# Reworking a minibinder against Replication protein O

The target was Replication protein O from Gammaproteobacteria: MAFNRAKNNKRRTNGHFALLPYAVISSPNFRLMSGFAVKLLIQMMAQIRFRKGGETRNNGDLCVSWTLMKDQGWRSKDTLYRAREELLYYGFIEQTRQGMAMVKGKPYLYALTFLAIDECGGKLDVPETATPSGKCKEEKKRYKPPDKKNRQPSTPPTTIDR

The starting binder was: SSEEEMLEILKLIGKLMEKYKEEMSEEFYKNAVKQMVELLLPLMAKLDRKKAEELKEYLKKNPNATIEEIIKFMKKLLKEMMQ

Predicted structure:
């Protein structure tokens, strides 16, 4: 059934819904992103689910844990982690729930910043929003990841000195 | 390689647009297609400016090309770069 989205877009109120707005595409931050960050962004956009009226329903419940992503063409946890940090740095995603180490099924959750945060069944650390935060519009300098030789391991080094 | 990474990105974009076509209203899908096409030029330009100009000319000559046809043309450009 075709329905006039302008009248039913109360949370996004003005009929300006766009899954990938021009301001995002044209932003300087998007042009600076690495190919890995672009890949991850698109995979996160693919997690978005829609209601019949075209509204999103799960922006805020997006997950990029290694367990989930290892079968989606990612070869290392370090590469995935760097892509996630790049998306956070440029403001294309924002954390909506803090994960808990050593607790199964409690990963960090994220929202796309060019979409409003959805309620997500009450699982988020933040409330739903009426409008996108738009953090990706704040221009950033080129992301500089840590050098490979200075990259900290996932496990702290032994502190015993010899 | 950079070309192989872009081919993977294009495959993901293709799958994403299939999902949008199934889940969005026709009005929203048409808008999403326009937005995705506008993304494809900067993506190609990240890799190679001359190939991005070829894509720009293709889009001018083919204003009614589908997203699938545009992705196919981009894959052709990437394969040329890998020779």
């Amino acid at each position: 059934m075709a329905f006039n989205r302008a009248k039913n877009n109360k949370r996004r109120t003005n009929g300006h819904f766009a899954l990938l707005p021009y301001a995002v595409i044209s932003s300087p931050n998007f042009r600076l992103m690495s190919g890995f960050a672009v890949k991850l962004l698109i995979q996160m956009m693919a997690q978005i689910r829609f209601r019949k009226g075209g509204e999103t329903r799960n922006n805020g419940d997006l997950c990029v844990s290694w367990t989930l992503m290892k079968d989606q063409g990612w070869r290392s946890k370090d590469t995935l982690y760097r892509a996630r940090e790049e998306l956070l740095y440029y403001g294309f995603i924002e954390q909506t729930r803090q994960g808990m180490a050593m607790v199964k099924g409690k990963p960090y959750l994220y929202a796309l910043t060019f979409l409003a945060i959805d309620e997500c069944g009450g699982k988020l650390d933040v409330p739903e929003t009426a409008t996108p935060s738009g953090k990706c519009k704040e221009e950033k300098k080129r992301y500089k990841p840590p050098d490979k030789k200075n990259r900290q391991p996932s496990t702290p080094p032994t502190t015993i000195d010899r | 390689s950079s070309e192989e990474e872009m081919l993977e990105i294009l495959k993901l974009i293709g799958k994403l647009m299939e999902k949008y076509k199934e889940e969005m209203s026709e009005e929203f899908y048409k808008n999403a297609v326009k937005q995705m096409v506008e993304l494809l030029l900067p993506l190609m330009a990240k890799l190679d400016r001359k190939k991005a100009e070829e894509l720009k000319e293709y889009l001018k000559k083919n204003p009614n090309a589908t997203i699938e046809e545009i992705i196919k043309f981009m894959k052709k450009l990437l394969k040329e770069m890998m020779q």

Nothing was measured in the lab; every structure and outcome below is a computed prediction.

## The two binder helices

With L12->M, Y20->L and L39->Y, the binder ended up with far worse predicted binding. Binder L12 had rested against target K39 and Q43, Y20 against target L19 and F50, and L39 against target I25 and F30. The variant could not be placed reliably on the target, so no single mutation could be blamed.

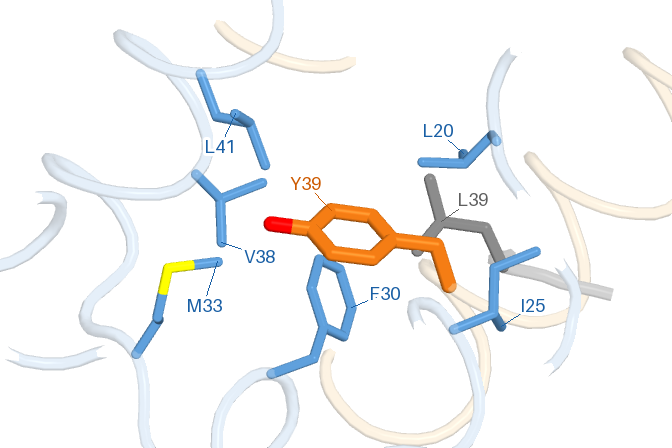
L39->Y overlaid on the earlier pose near target I25, F30 and V38, with the old side chain gray, the new one orange and target residues blue. Throughout, dashed lines are the polar contacts of just the one model drawn; the description keeps to bonds found in a majority of the models.

For F28->M, the computed verdict was an improved binder. The phenylalanine had met only target F17; methionine kept that contact and also reached target F50 and G54, while binder M36 settled against target L20. A flexible hydrophobic chain probably fitted between these aromatic groups better than a rigid ring. M28 was carried forward.

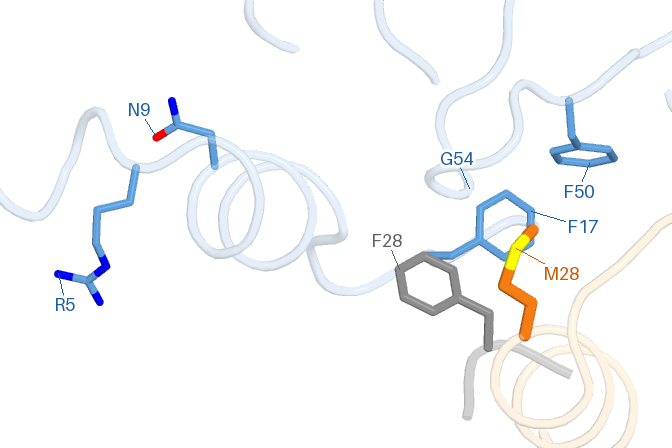
F28->M with target F17, F50 and G54.

The combination L12->Y, P42->V and K46->D was computed to bind more tightly. Tyrosine kept the leucine's contacts and added a hydrogen bond to the backbone of target Q72. Valine sat against target I25, which proline had only grazed. Aspartate gave up the lysine's hydrogen bonds to the backbone of target R31 and M33, but put a negative charge near that arginine. All three were kept, though their contributions could not be separated.

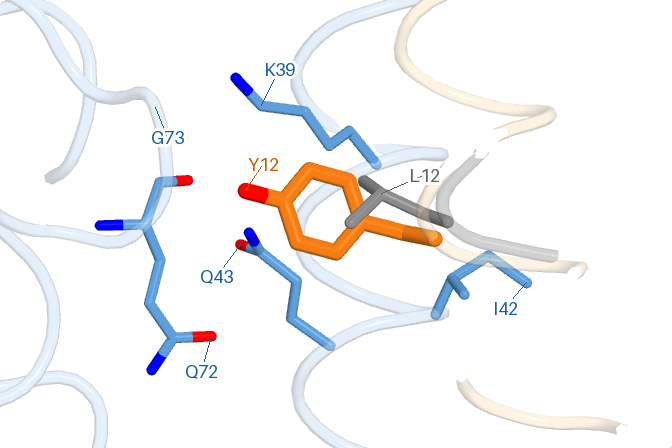
L12->Y with target K39, Q43 and Q72.

## The edges and the target's A18–Y22 stretch

The design carrying E5->H, E27->D and D46->E fell far short of the running best in predicted binding. Histidine leaned on target F36, aspartate lost a marginal contact with target G15, and glutamate stayed at the fringe of target R31. These small peripheral shifts did not explain so large a drop.

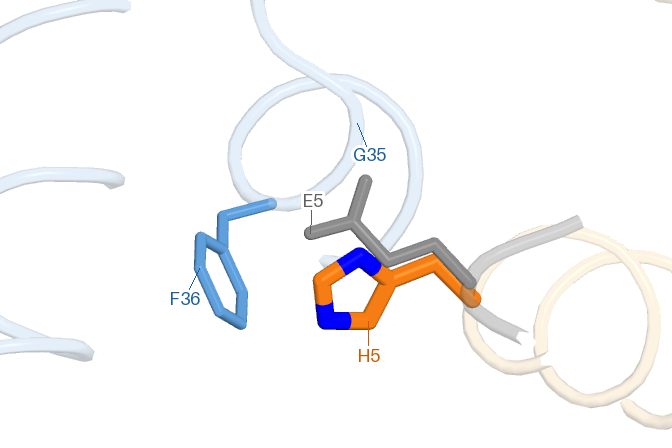
E5->H with target G35 and F36.

Against the running best, Q35->N lost heavily on predicted affinity. The glutamine had lain against target A18 and hydrogen-bonded to the backbone of target L19 and L20. Asparagine engaged only L20, and binder M36 lost its own contact there. One methylene shorter, the side chain probably could not present its amide to the whole stretch of backbone.

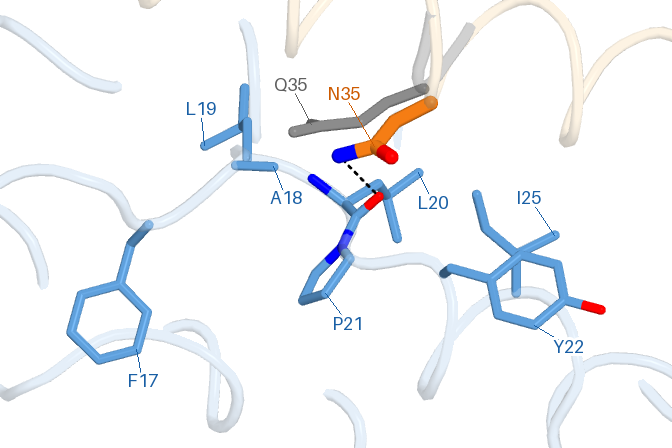
Q35->N with target A18, L19 and L20.

Taken together, Y12->F, L16->I and Y20->F were predicted to bind much worse. Without its hydroxyl, binder residue 12 lost the bond to target Q72 and shifted toward target I42 and A46. Isoleucine no longer reached target M45, while F20 still met target L19 and F50. Conservative as each mutation looked, the set was costly, with no one culprit isolated.

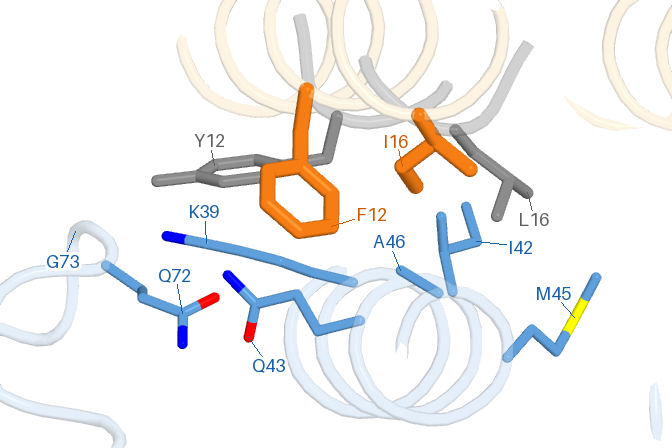
Y12->F and L16->I with target I42, M45, A46 and Q72.

E38->Q left predicted binding about where it had been. Glutamine lay against target Y22 just as glutamate had, suggesting that the charge mattered little to this contact. The running best kept E38.

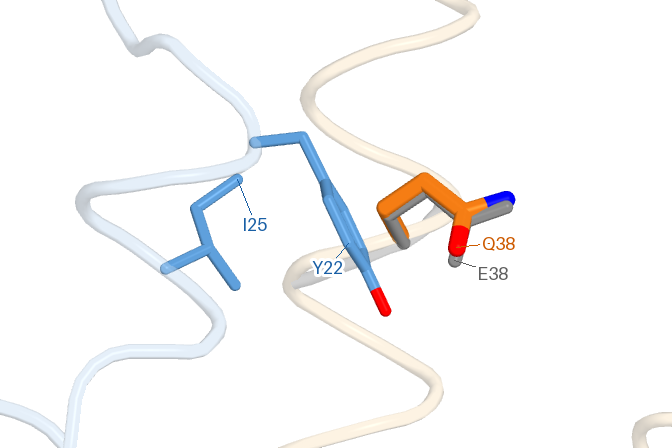
E38->Q with target Y22 and I25.

## Around the target's G35–A46 helix and Y22

The K19->V design was modelled as a severely impaired binder. Lysine had rested on target A46, although its charge lay close to target R49. Valine removed that repulsion but hardly reached either residue. Its short, β-branched side chain probably cost both reach and helix stability.

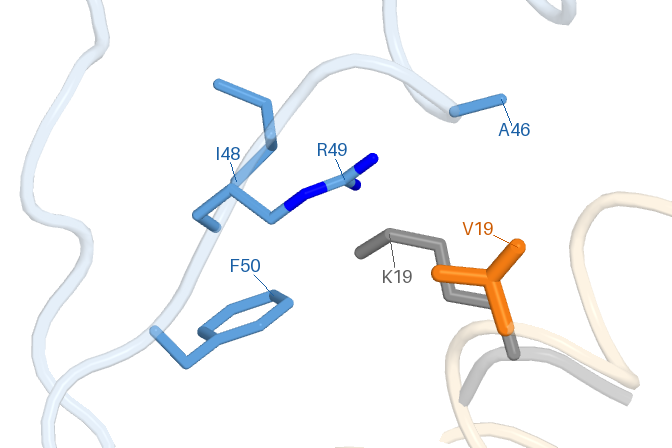
K19->V with target A46 and R49.

For Y12->M, L16->P and Y20->Q, the calculation gave much weaker binding. No dependable arrangement of the complex emerged. These binder positions had covered the target from K39 to F50. Proline in mid-helix, unable to donate a backbone hydrogen bond, was an obvious suspect, but it was not tested alone.

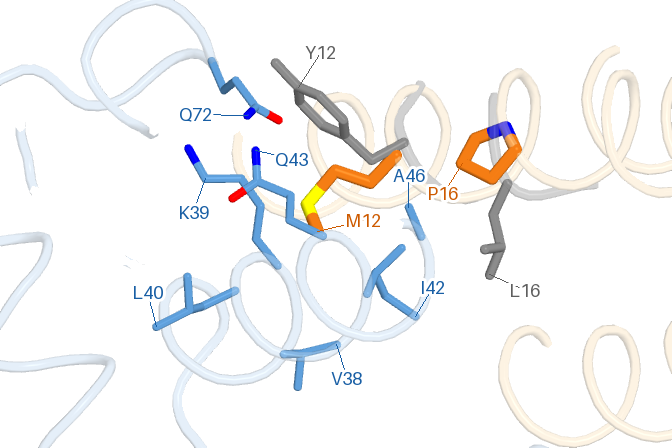
Y12->M and L16->P overlaid on the earlier pose near target K39, I42, Q43 and A46.

The binder carrying E38->F outperformed the running best in predicted binding. Phenylalanine kept the contact with target Y22 and extended it to target I25. Since exchanging the acid for an amide had changed little, the gain probably came from covering this hydrophobic patch with a larger nonpolar surface. F38 was carried forward.

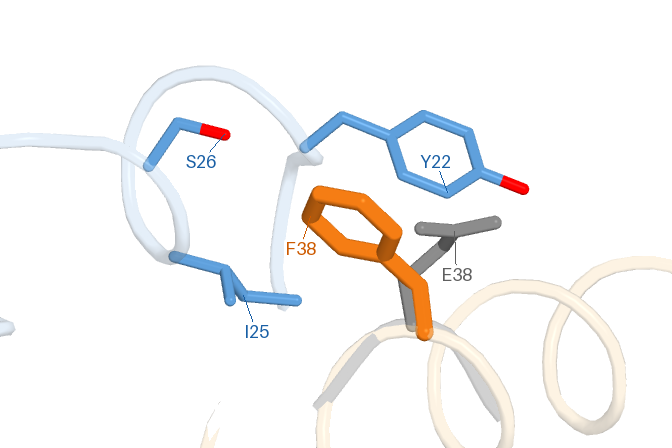
E38->F with target Y22 and I25.

L16->F lost by a wide margin on predicted affinity. Leucine had nestled against target M45 and A46; the ring met A46 and I42 but left M45. Neighbouring contacts shifted too, with binder I9 losing target G35 and binder Y12 losing target K39. The ring may have been too bulky for the helices to stay properly seated.

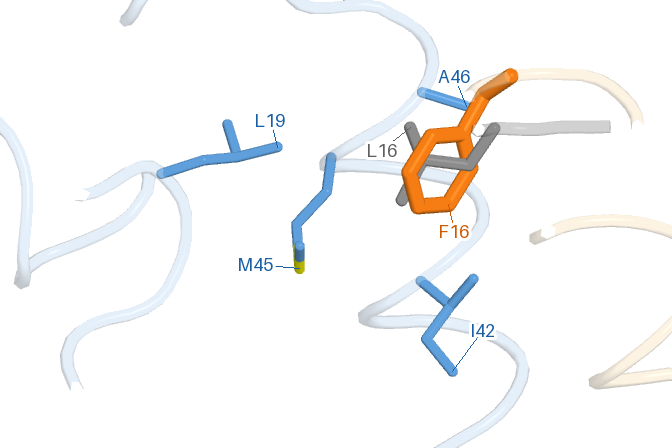
L16->F with target I42, M45 and A46.

Relative to the running best, Q35->I was expected to bind far worse. Isoleucine kept the glutamine's contact with target Y22 but lost target A18, and it had no amide to offer the nearby backbone. Together with the asparagine result, this suggested that the position needed both length and polarity.

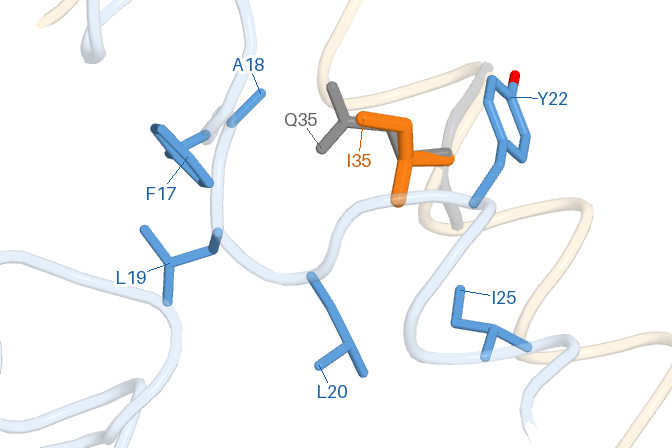
Q35->I with target A18, L20 and Y22.

With L16->K, predicted binding ended up much worse. The model found no trustworthy placement for the binder, so there were no new contacts to inspect. Putting a charge where leucine had covered the nonpolar target M45 and A46 would plausibly carry a steep desolvation cost.

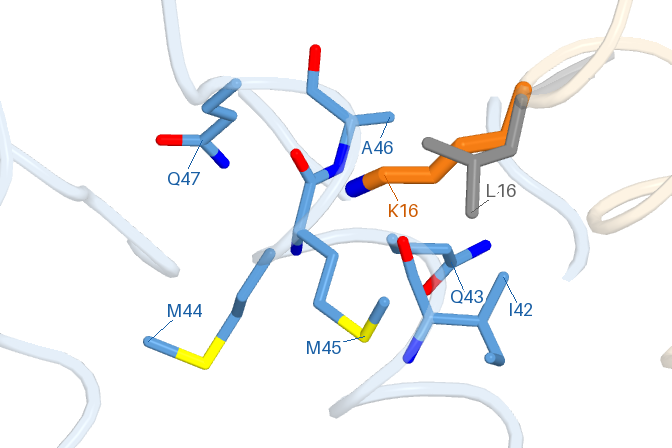
L16->K overlaid on the earlier pose near target I42, M45 and A46.

## Along the binder's first helix

For E5->H on its own, the computed verdict was a badly impaired binder. Glutamate had only brushed target G35 and F36, whereas histidine made real contact with F36, so the contacts did not account for the loss. Perhaps the negative charge suited the basic target or the start of the binder's helix. This mutation could also have sufficed for the earlier drop in the design that included it.

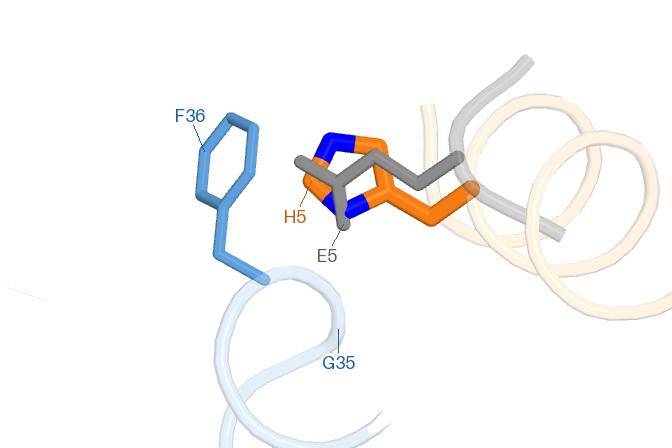
E5->H with target G35 and F36.

Y12->F, E27->Y and N31->Q together were computed to bind far more weakly. Phenylalanine again lost target Q72 and moved toward target I42 and A46, while binder L16 lost target M45. Y27 found no lasting partner, and Q31 gained a contact with target F17. The repeated shift cast suspicion on F12, without isolating it.

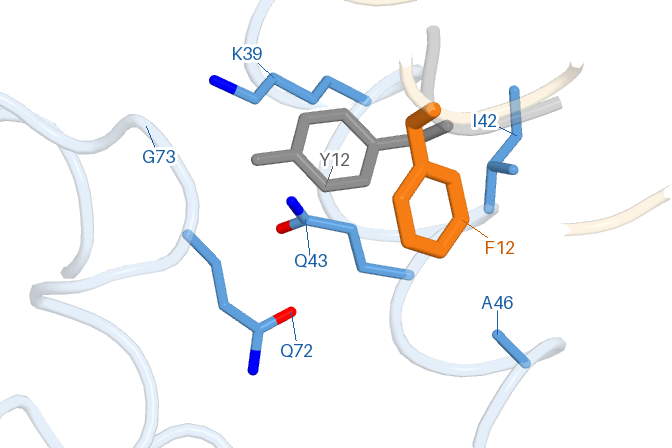
Y12->F with target I42, Q43, A46 and Q72.

The design carrying Y12->A outperformed the running best in modelled binding. Alanine gave up the tyrosine's contacts with target K39, Q43 and Q72 and simply touched target I42. Further along, binder Y20 gained a hydrogen bond to the backbone of target M45, and binder E23 formed a salt bridge with target R49. Removing bulk probably let the helix settle more favorably, outweighing the lost bond to Q72. A12 was carried forward.

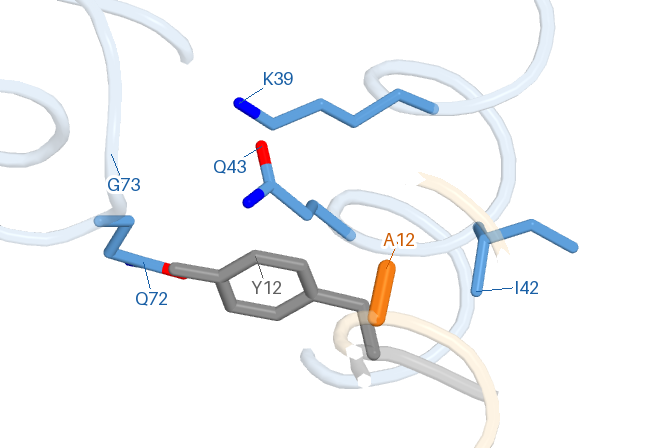
Y12->A with target K39, I42, Q43 and Q72.

Against this running best, A12->F lost heavily on predicted affinity. The ring touched target Q43 as well as I42, but binder L16 lost target I42 and M45, and binder Y20 lost target F50. Phenylalanine seemed to act as a wedge, gaining a local contact at its neighbours' expense. Tyrosine had perhaps been tolerated because its hydroxyl drew the ring toward target Q72.

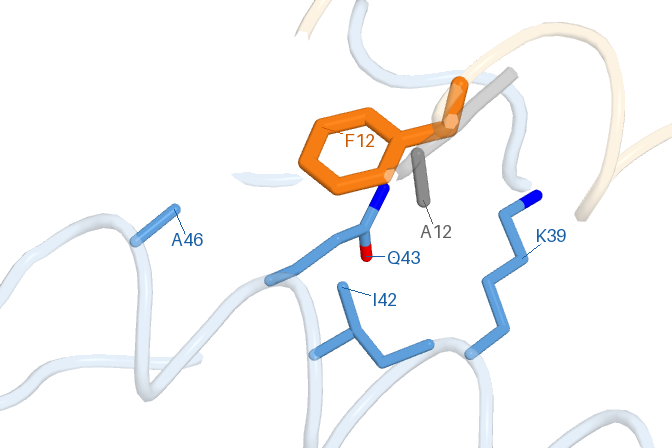
A12->F with target I42, Q43 and A46.

Relative to the running best, K19->L was expected to bind about the same. Leucine only skimmed target A46, losing the lysine's hydrogen bond to that backbone but also its repulsion with target R49, and these effects may have cancelled. Valine's poor showing, albeit in an earlier background, therefore probably reflected its shape more than the missing charge. K19 stayed.

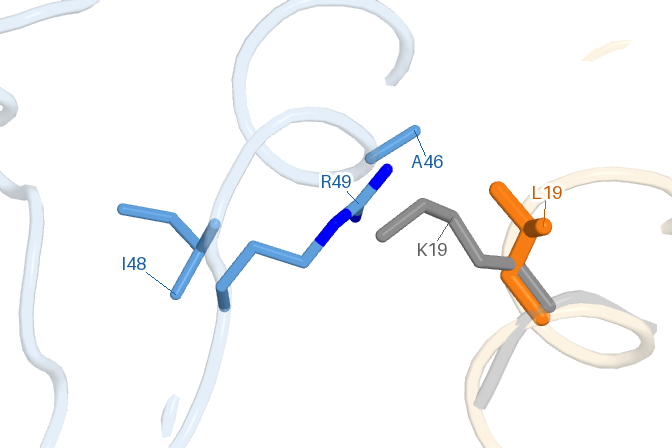
K19->L with target A46 and R49.

## The interface as a whole

The best design overall carried L12->A, F28->M, E38->F, P42->V and K46->D. It was predicted to bind far better than the start, with a confidently modelled interface.

Its sequence was: SSEEEMLEILKAIGKLMEKYKEEMSEEMYKNAVKQMVFLLLVLMADLDRKKAEELKEYLKKNPNATIEEIIKFMKKLLKEMMQ

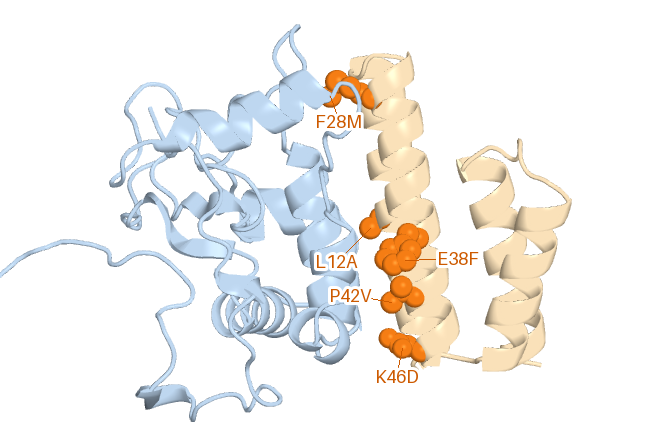
The final complex, with the target pale blue, the binder pale orange and the side chains that differ from the start as orange spheres.

Along the target's G35–A46 helix, the predictions favored a closely fitted nonpolar face: binder I9 and I13, a small alanine at 12, and leucine at 16 against target I42, M45 and A46. Binder Y20, M24 and a flexible M28 gathered around target F50, although Y20 was never changed alone and M24 never changed at all.

On the binder's second helix, they favored glutamine at 35, long enough to hydrogen-bond to the backbone of target F17, L19 and L20, and a large hydrophobe at 38 over target Y22 and I25. Binder L39 and V42 also met that I25. At the rim, binder E8, E23 and D46 paired with target K39, R49 and R31, though none of these salt bridges was tested in isolation.

The predictions argued against phenylalanine at binder position 12, a ring or positive charge at 16, a shorter or nonpolar side chain at 35, valine at 19 and histidine at 5. Extra bulk was favored over the target's Y22 patch, while against its G35–A46 helix a close fit appeared to matter more than added contact.